A phenylalanine sits on one helix of the target, a bacterial integron gene cassette protein, near methionines and small hydrophobic side chains. A minibinder of 78 residues is modelled against this surface, mainly through three strands and a helix. Every structure and every change in binding described here comes from computation, not experiment.

The target: MTTDPHIHVEQKVLEAGAAMRGVITSMLGRAVDAPSVVTTGCGIEVPYAMTSTRPESVTCLPCRQHAHREYLRFADQVERLSQNPVMPIDGDAVSKIRDLAKRFS

The starting binder: MKRLYEVYVTVIIFFSDGTVSKLQMVIYIEADREISDKELARLVKKKVKKLLKKNLKKEDGKVKITVLFTEVYEYYLN

Computed backbone of the complex, before any changes:
Amino acid sequence: MTTDPHIHVEQKVLEAGAAMRGVITSMLGRAVDAPSVVTTGCGIEVPYAMTSTRPESVTCLPCRQHAHREYLRFADQVERLSQNPVMPIDGDAVSKIRDLAKRFS
Amino acid sequence: MKRLYEVYVTVIIFFSDGTVSKLQMVIYIEADREISDKELARLVKKKVKKLLKKNLKKEDGKVKITVLFTEVYEYYLN
């Protein structure tokens, strides 16, 4: 009997990762621990250690497709918001998000 | 004459390892008089970067922060 060796992404890809927990920890003045179990992009629950934020490490194809779609959606949202004349944003941000999405494809 | 600006922002953080995260915040700016949209944007960006830069320095020291305005509400203070 083999186990699933795949590495997944957390479902909320834009809010995941140790660096982001570090930012939140500093803002709250207390530690925010990594969760023990997380919901993945493919809809299952796995131990946190079976997830990654790095595109090259994620082997679960549905999770890669999920991250791909979520980053593209976010890039489109950023592009729409960047049309606000009060707060223009250079195109670098949108292209960087789209490049990241391609790494998941 | 005093104004309170309630500014909803989405902050995009580009980490050096290629990871991209978002953070939603509400930023309050008090002003003695009405200020322009551009000045409000400058003050909000400055405040967001100050809040995050101290902590992001420990993570890598080289992160890019982009601030997007999603909603702005203006209130009068007496």

Each design is made from the incumbent, the best binder so far, and compared with it.

Binder Thr10, on the first strand, has no steady contact with the target. Is binding better after T10I, or not? Better, the prediction says, and the substitution is kept. Ile10 rests against the target's Phe74, probably because an ethyl group in place of a hydroxyl gives the ring more nonpolar surface to meet.

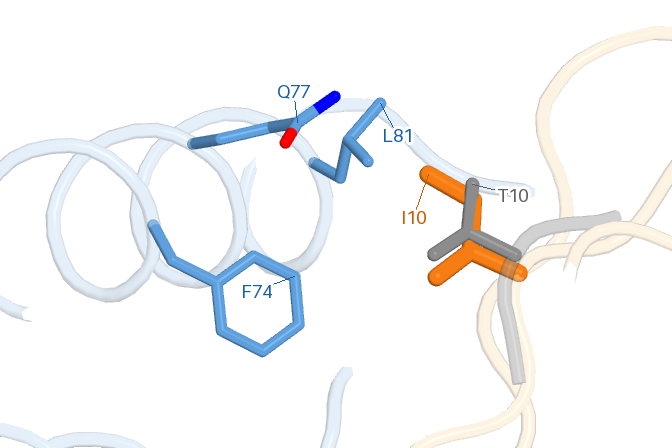
T10I beside target Phe74, Gln77 and Leu81, with the old side chain gray, the new one orange and target residues blue. Here and below, any dashes link polar atoms that lie close in one sampled model; the text goes by what most predictions agree on, which may be fewer bonds.

On that strand, Ile10 touches target Phe74, Ile12 touches Phe74 and Val78, and Phe14 lies against Ala93, Lys96 and Ile97. Does I10E+I12P+F14S strengthen, weaken or preserve binding? It weakens it greatly, by this estimate. Glu10 hydrogen-bonds to target Gln77, but Pro12 keeps only Phe74, and Ser14 just grazes Lys96. Lost hydrophobic cover and a proline's disruption of the strand are both plausible causes.

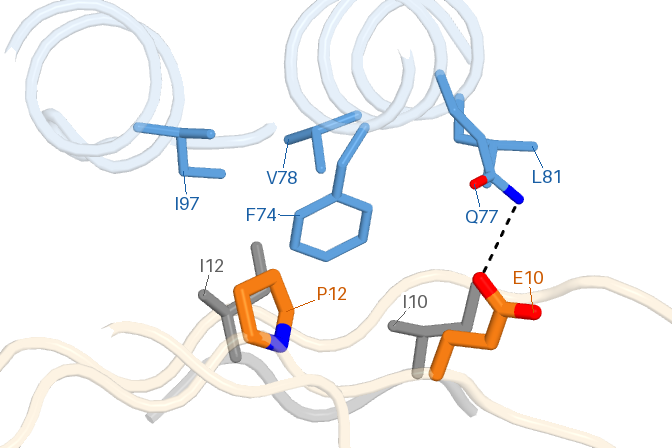
I12P and I10E near target Phe74, Gln77 and Val78.

Besides Ile12, consider binder Lys22, on the second strand, which pairs backbones with target Leu14 and touches Phe74, and Lys64, on the third, which is near target Lys96. Does I12V+K22R+K64R improve the fit? Yes, predicted binding improves, and all three are carried forward. Val12 keeps Phe74. Arg22 adds a salt bridge to target Glu15 and a hydrogen bond to Gln77, while Arg64 pairs with Asp90 and Asp92. Arginine's broad charged tip may suit these acids, though no substitution is tested alone.

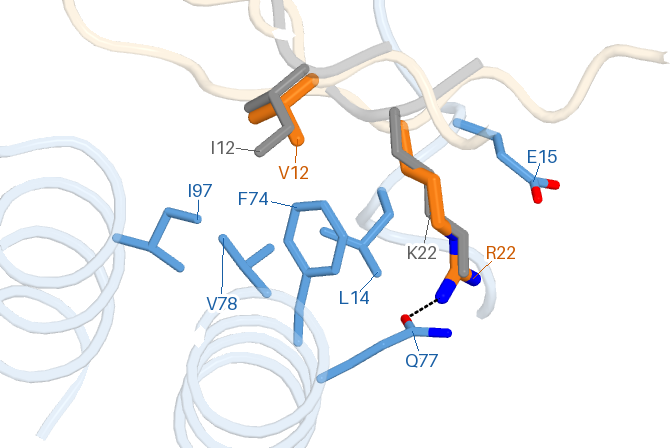
K22R and I12V with target Leu14, Glu15, Phe74 and Gln77.

Binder Phe14 covers target Ala93, Lys96 and Ile97; on the second strand, Gly18 skims Leu100 and Arg103, and Ser21 touches Met20. How does F14Y+G18I+S21F affect the bound state? It is greatly destabilised in the model. Tyr14 loses target Ile97, Ile18 meets Arg54, and Phe21 reaches Ala16 and Thr53 as well as Met20. The added bulk may shift the binder, since contacts elsewhere also disappear.

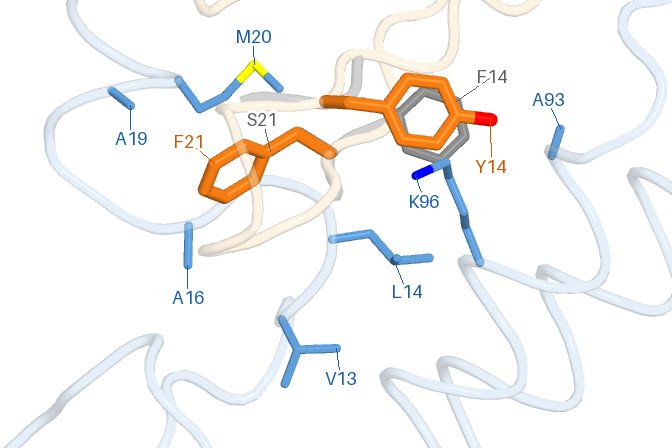
S21F and F14Y with target Ala16, Met20, Ala93 and Lys96.

Gly18 sits at the interface's edge; on the binder's helix, Arg42 has no steady partner and Lys45 leans on target Met87. Is binding better after G18F+R42W+K45I? Not better; it is predicted to be about unchanged. Ile45 keeps that contact and both new rings only brush the target, so they probably bury little.

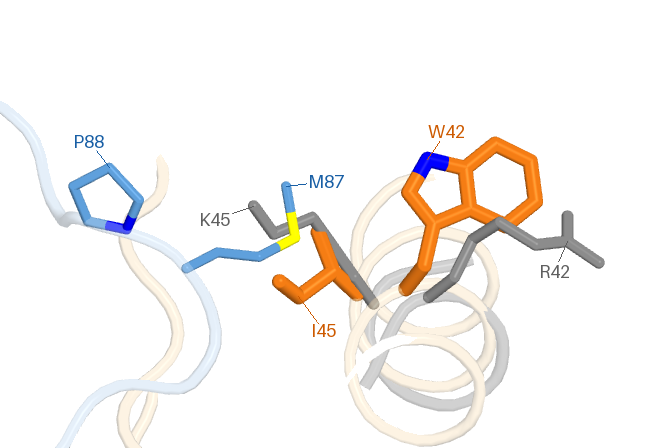
K45I and R42W near target Met87 and Pro88.

Next to Phe14, binder Phe15 lies across target Ala19, Met20 and Val23, while Lys45 still meets Met87. What is the best estimate for F14W+F15Y+K45A? Binding is preserved, by this estimate. Trp14 retains the partners of Phe14, Tyr15 holds only target Ala19, and Ala45 still reaches Met87. The pocket beside target Ile97 apparently accepts a larger ring.

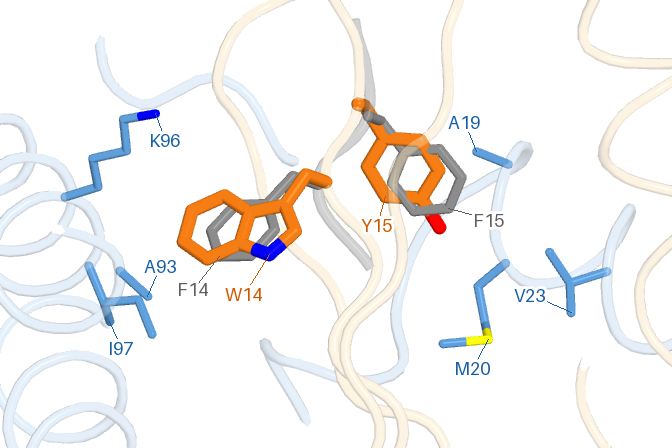
F14W and F15Y with target Ala19, Val23, Ala93, Lys96 and Ile97.

Binder Val12 touches target Phe74, Ile13 grazes Met20 and Val23, and Arg64 pairs with Asp90 and Asp92. Does V12M+I13L+R64N improve complementarity? No, computed binding barely moves. Met12 reaches target Val78 and Leu13 settles on Met20, while Asn64 loses the salt bridges. Either the gains offset the loss, or those bridges matter little.

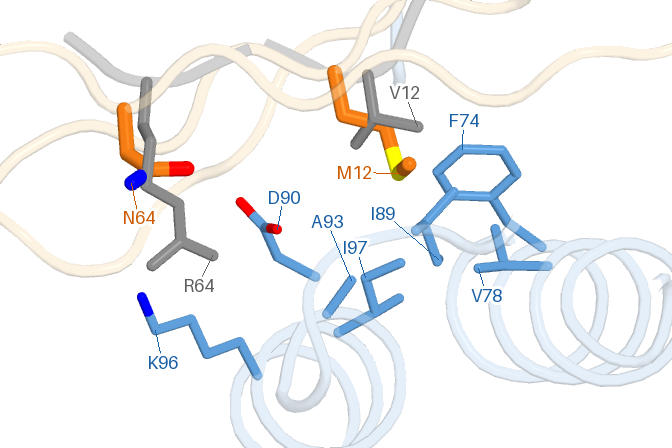
V12M and R64N near target Phe74, Val78 and Asp90.

Binder Phe69, on the third strand, makes only glancing contact with target Leu81. What does F69L do to the bound state? The model leaves it essentially unaltered. Leu69 lies against target Met87, suggesting that a ring is unnecessary here.

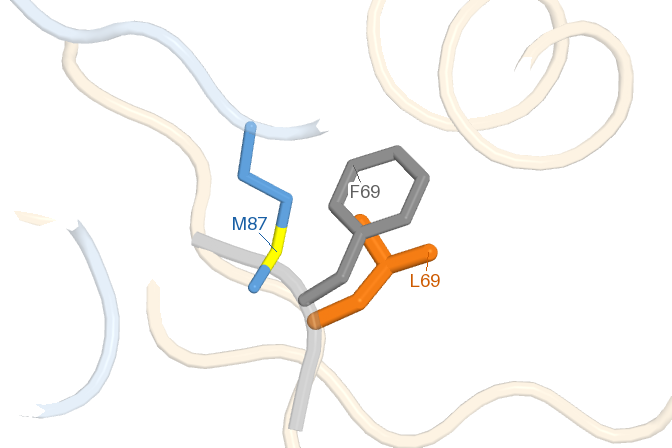
F69L beside target Met87.

Asp37, on the binder's helix, touches target Val86. Is binding better after D37I, or not? No better and no worse, as predicted. Ile37 meets the same valine, which is perhaps too exposed in its loop to reward a hydrophobic partner.

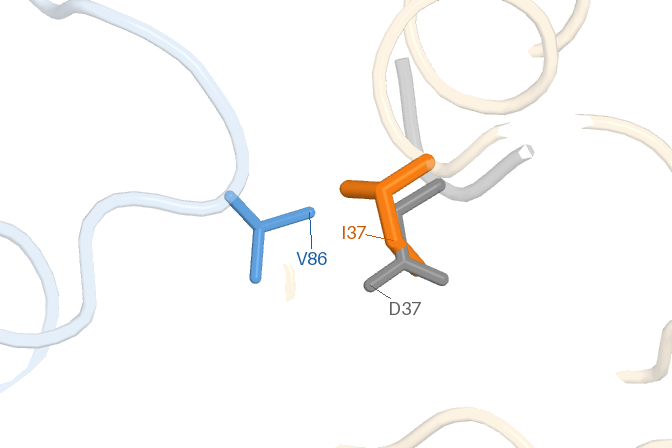
D37I beside target Val86.

Binder Lys45 rests on target Met87. Would K45Y strengthen, weaken or preserve binding? Preserve it, by this estimate. Tyr45 touches the same methionine, as isoleucine and alanine do, so this position seems undemanding.

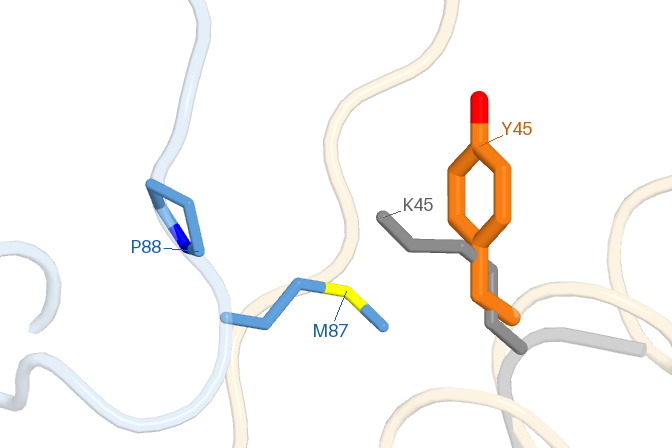
K45Y near target Met87 and Pro88.

Binder Arg22 bonds to target Glu15 and Gln77; on the helix, Ala41 touches Met87 and Asn55 hydrogen-bonds to Val23 and Ser26. Does R22K+A41G+N55G improve the fit? No, predicted binding stays about level. Lys22 keeps the backbone pairing and its contacts with target Leu14 and Phe74 but drops arginine's polar links, and both glycines scarcely reach the target. The lost interactions appear dispensable in this combination.

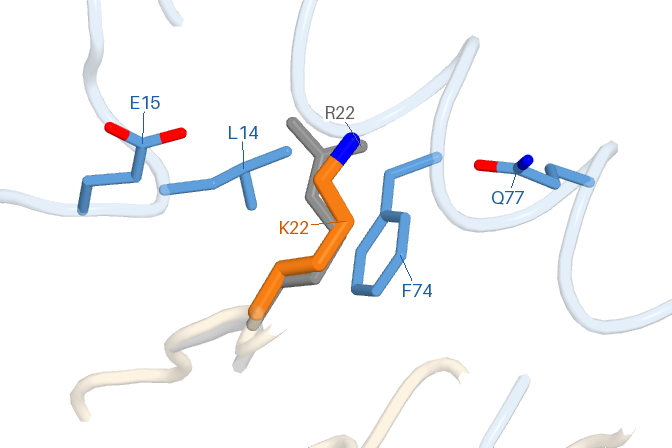
R22K with target Leu14, Glu15, Phe74 and Gln77.

In the incumbent's model, Ile10 now only skims target Phe74, Gln77 and Leu81, Phe15 spans Ala19, Met20 and Val23, and Glu59, in a loop, brushes Ala19. How does I10L+F15H+E59D affect the bound state? It is computed to be much the same. Leu10 rests on target Phe74, His15 retains Ala19, and Asp59 has no steady partner. Leucine seems a fair substitute for isoleucine.

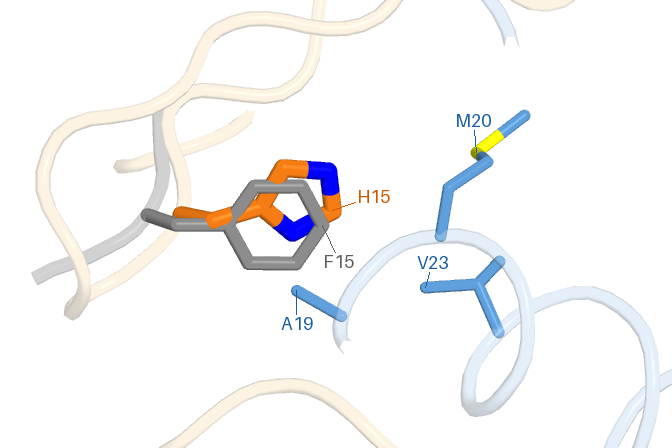
F15H near target Ala19, Met20 and Val23.

Binder Val67, on the third strand, has no lasting target contact. Is binding better after V67F, or not? Not; it is predicted to be worse. Phe67 hardly reaches target Ile89, while binder Phe15 loses Val23 and Arg22 loses Gln77. The ring may disturb the binder's own packing.

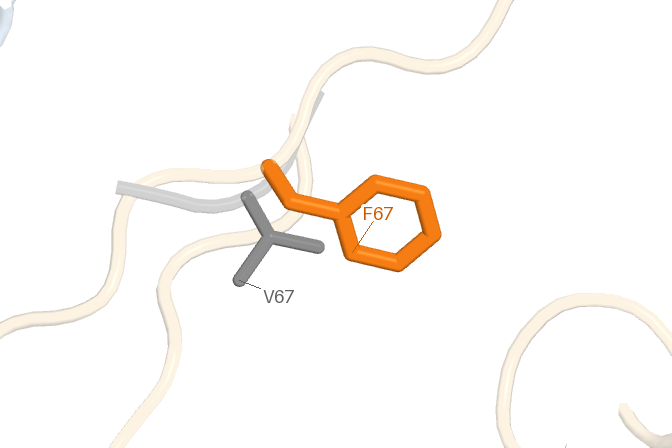
V67F, with no target residue close enough to be drawn.

Binder Ile10 lies by target Phe74, Arg42 has no steady partner, and Thr66, on the third strand, touches Ile89. What is the best estimate for I10F+R42M+T66L? Binding weakens, by this estimate. Phe10 lies on target Gln77 rather than Phe74, Met42 finds no partner, and Leu66 keeps Ile89. Either larger side chain on the strands could be a poor fit.

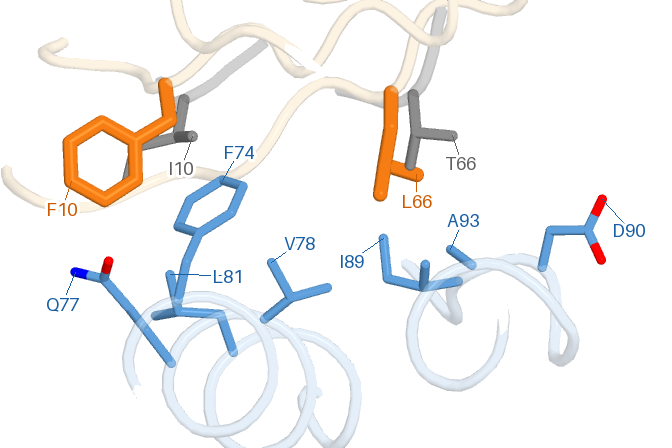
T66L and I10F with target Phe74, Gln77 and Ile89.

Binder Arg22 runs past target Leu14 and Phe74 to Glu15 and Gln77. Does R22H improve complementarity? No, modelled binding worsens. His22 keeps the backbone pairing and nonpolar contacts but loses the polar links. The lysine design loses those too without penalty, so the likelier preference is for a long, flexible, positive side chain over a short, mostly neutral ring.

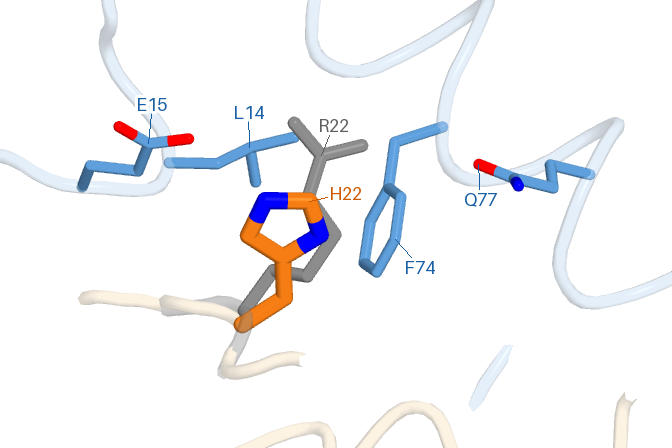
R22H with target Leu14, Glu15, Phe74 and Gln77.

Binder Asn55 bonds to target Val23 and Ser26, Glu59 brushes Ala19, and Val72, on the third strand, has no steady contact. What does N55A+E59Q+V72E do to the bound state? It is stabilised in the prediction, and all three are kept. Ala55 still touches target Val23 and bonds to Ser26 through its backbone, Gln59 skims Ala19, Gly22 and Val23, and Glu72 has no partner. Alanine may steady the binder's helix, but the contacts do not explain the gain.

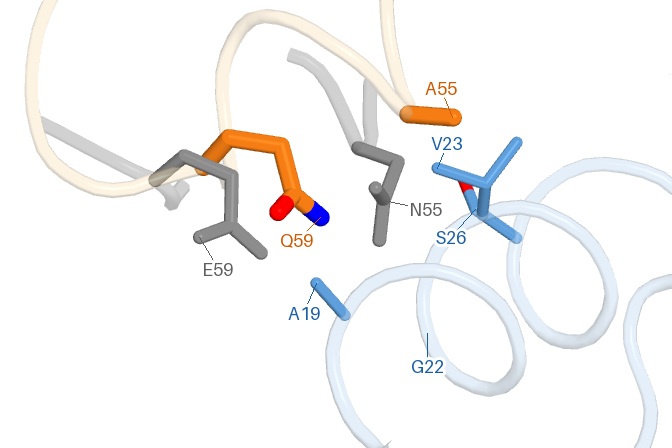
N55A and E59Q near target Ala19, Gly22, Val23 and Ser26.

Binder Lys2, in a loop, has no steady contact; Val20, on the second strand, touches target Leu100 and bonds through its backbone to Tyr71; Ala41 now meets Val86. Is binding better after K2R+V20I+A41G? Not better; it is expected to be about the same. Ile20 adds target Lys96 and Ile97, but binder Phe14 loses Ile97, Gly41 draws back, and Arg2 remains free. Contact may simply pass between neighbours.

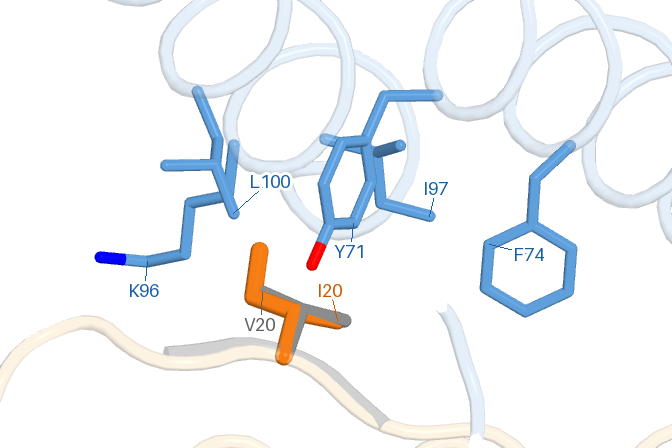
V20I with target Tyr71, Lys96, Ile97 and Leu100.

The best design overall carries T10I+I12V+K22R+N55A+E59Q+K64R+V72E. It is predicted to bind far better than the start, with a confidently modelled interface.

Its sequence: MKRLYEVYVIVVIFFSDGTVSRLQMVIYIEADREISDKELARLVKKKVKKLLKKALKKQDGKVRITVLFTEEYEYYLN

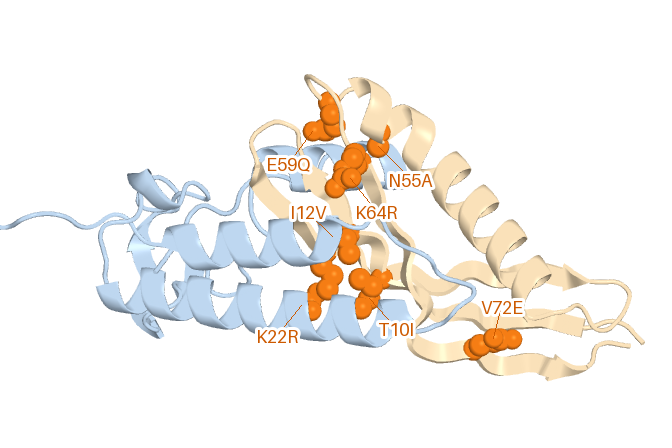
The final complex, with the target pale blue, the binder pale orange and side chains that differ from the start as orange spheres.

The predictions favor a hydrophobic first strand: aliphatic side chains at binder positions 10 and 12 against target Phe74, and phenylalanine or tryptophan at 14 against Ala93, Lys96 and Ile97. They favor arginine or lysine at 22, where the backbone pairs with target Leu14, although arginine's links to Glu15 and Gln77 are absent from the final model. Binder Leu23, Met25 and Leu52 cover target Met27, and Leu68 covers Val78 and Leu81, but these positions go untested. Alanine at 55 and arginine at 64 belong to improving combinations, without proof of individual benefit, and the positions facing target Val86 and Met87 tolerate varied side chains.

The predictions argue against histidine at binder position 22 and phenylalanine at 67. Less certainly, because the substitutions come in groups, they disfavor proline or polar residues in place of the first strand's hydrophobic set at 10, 12 and 14, and extra bulk at 10, 21 or 66.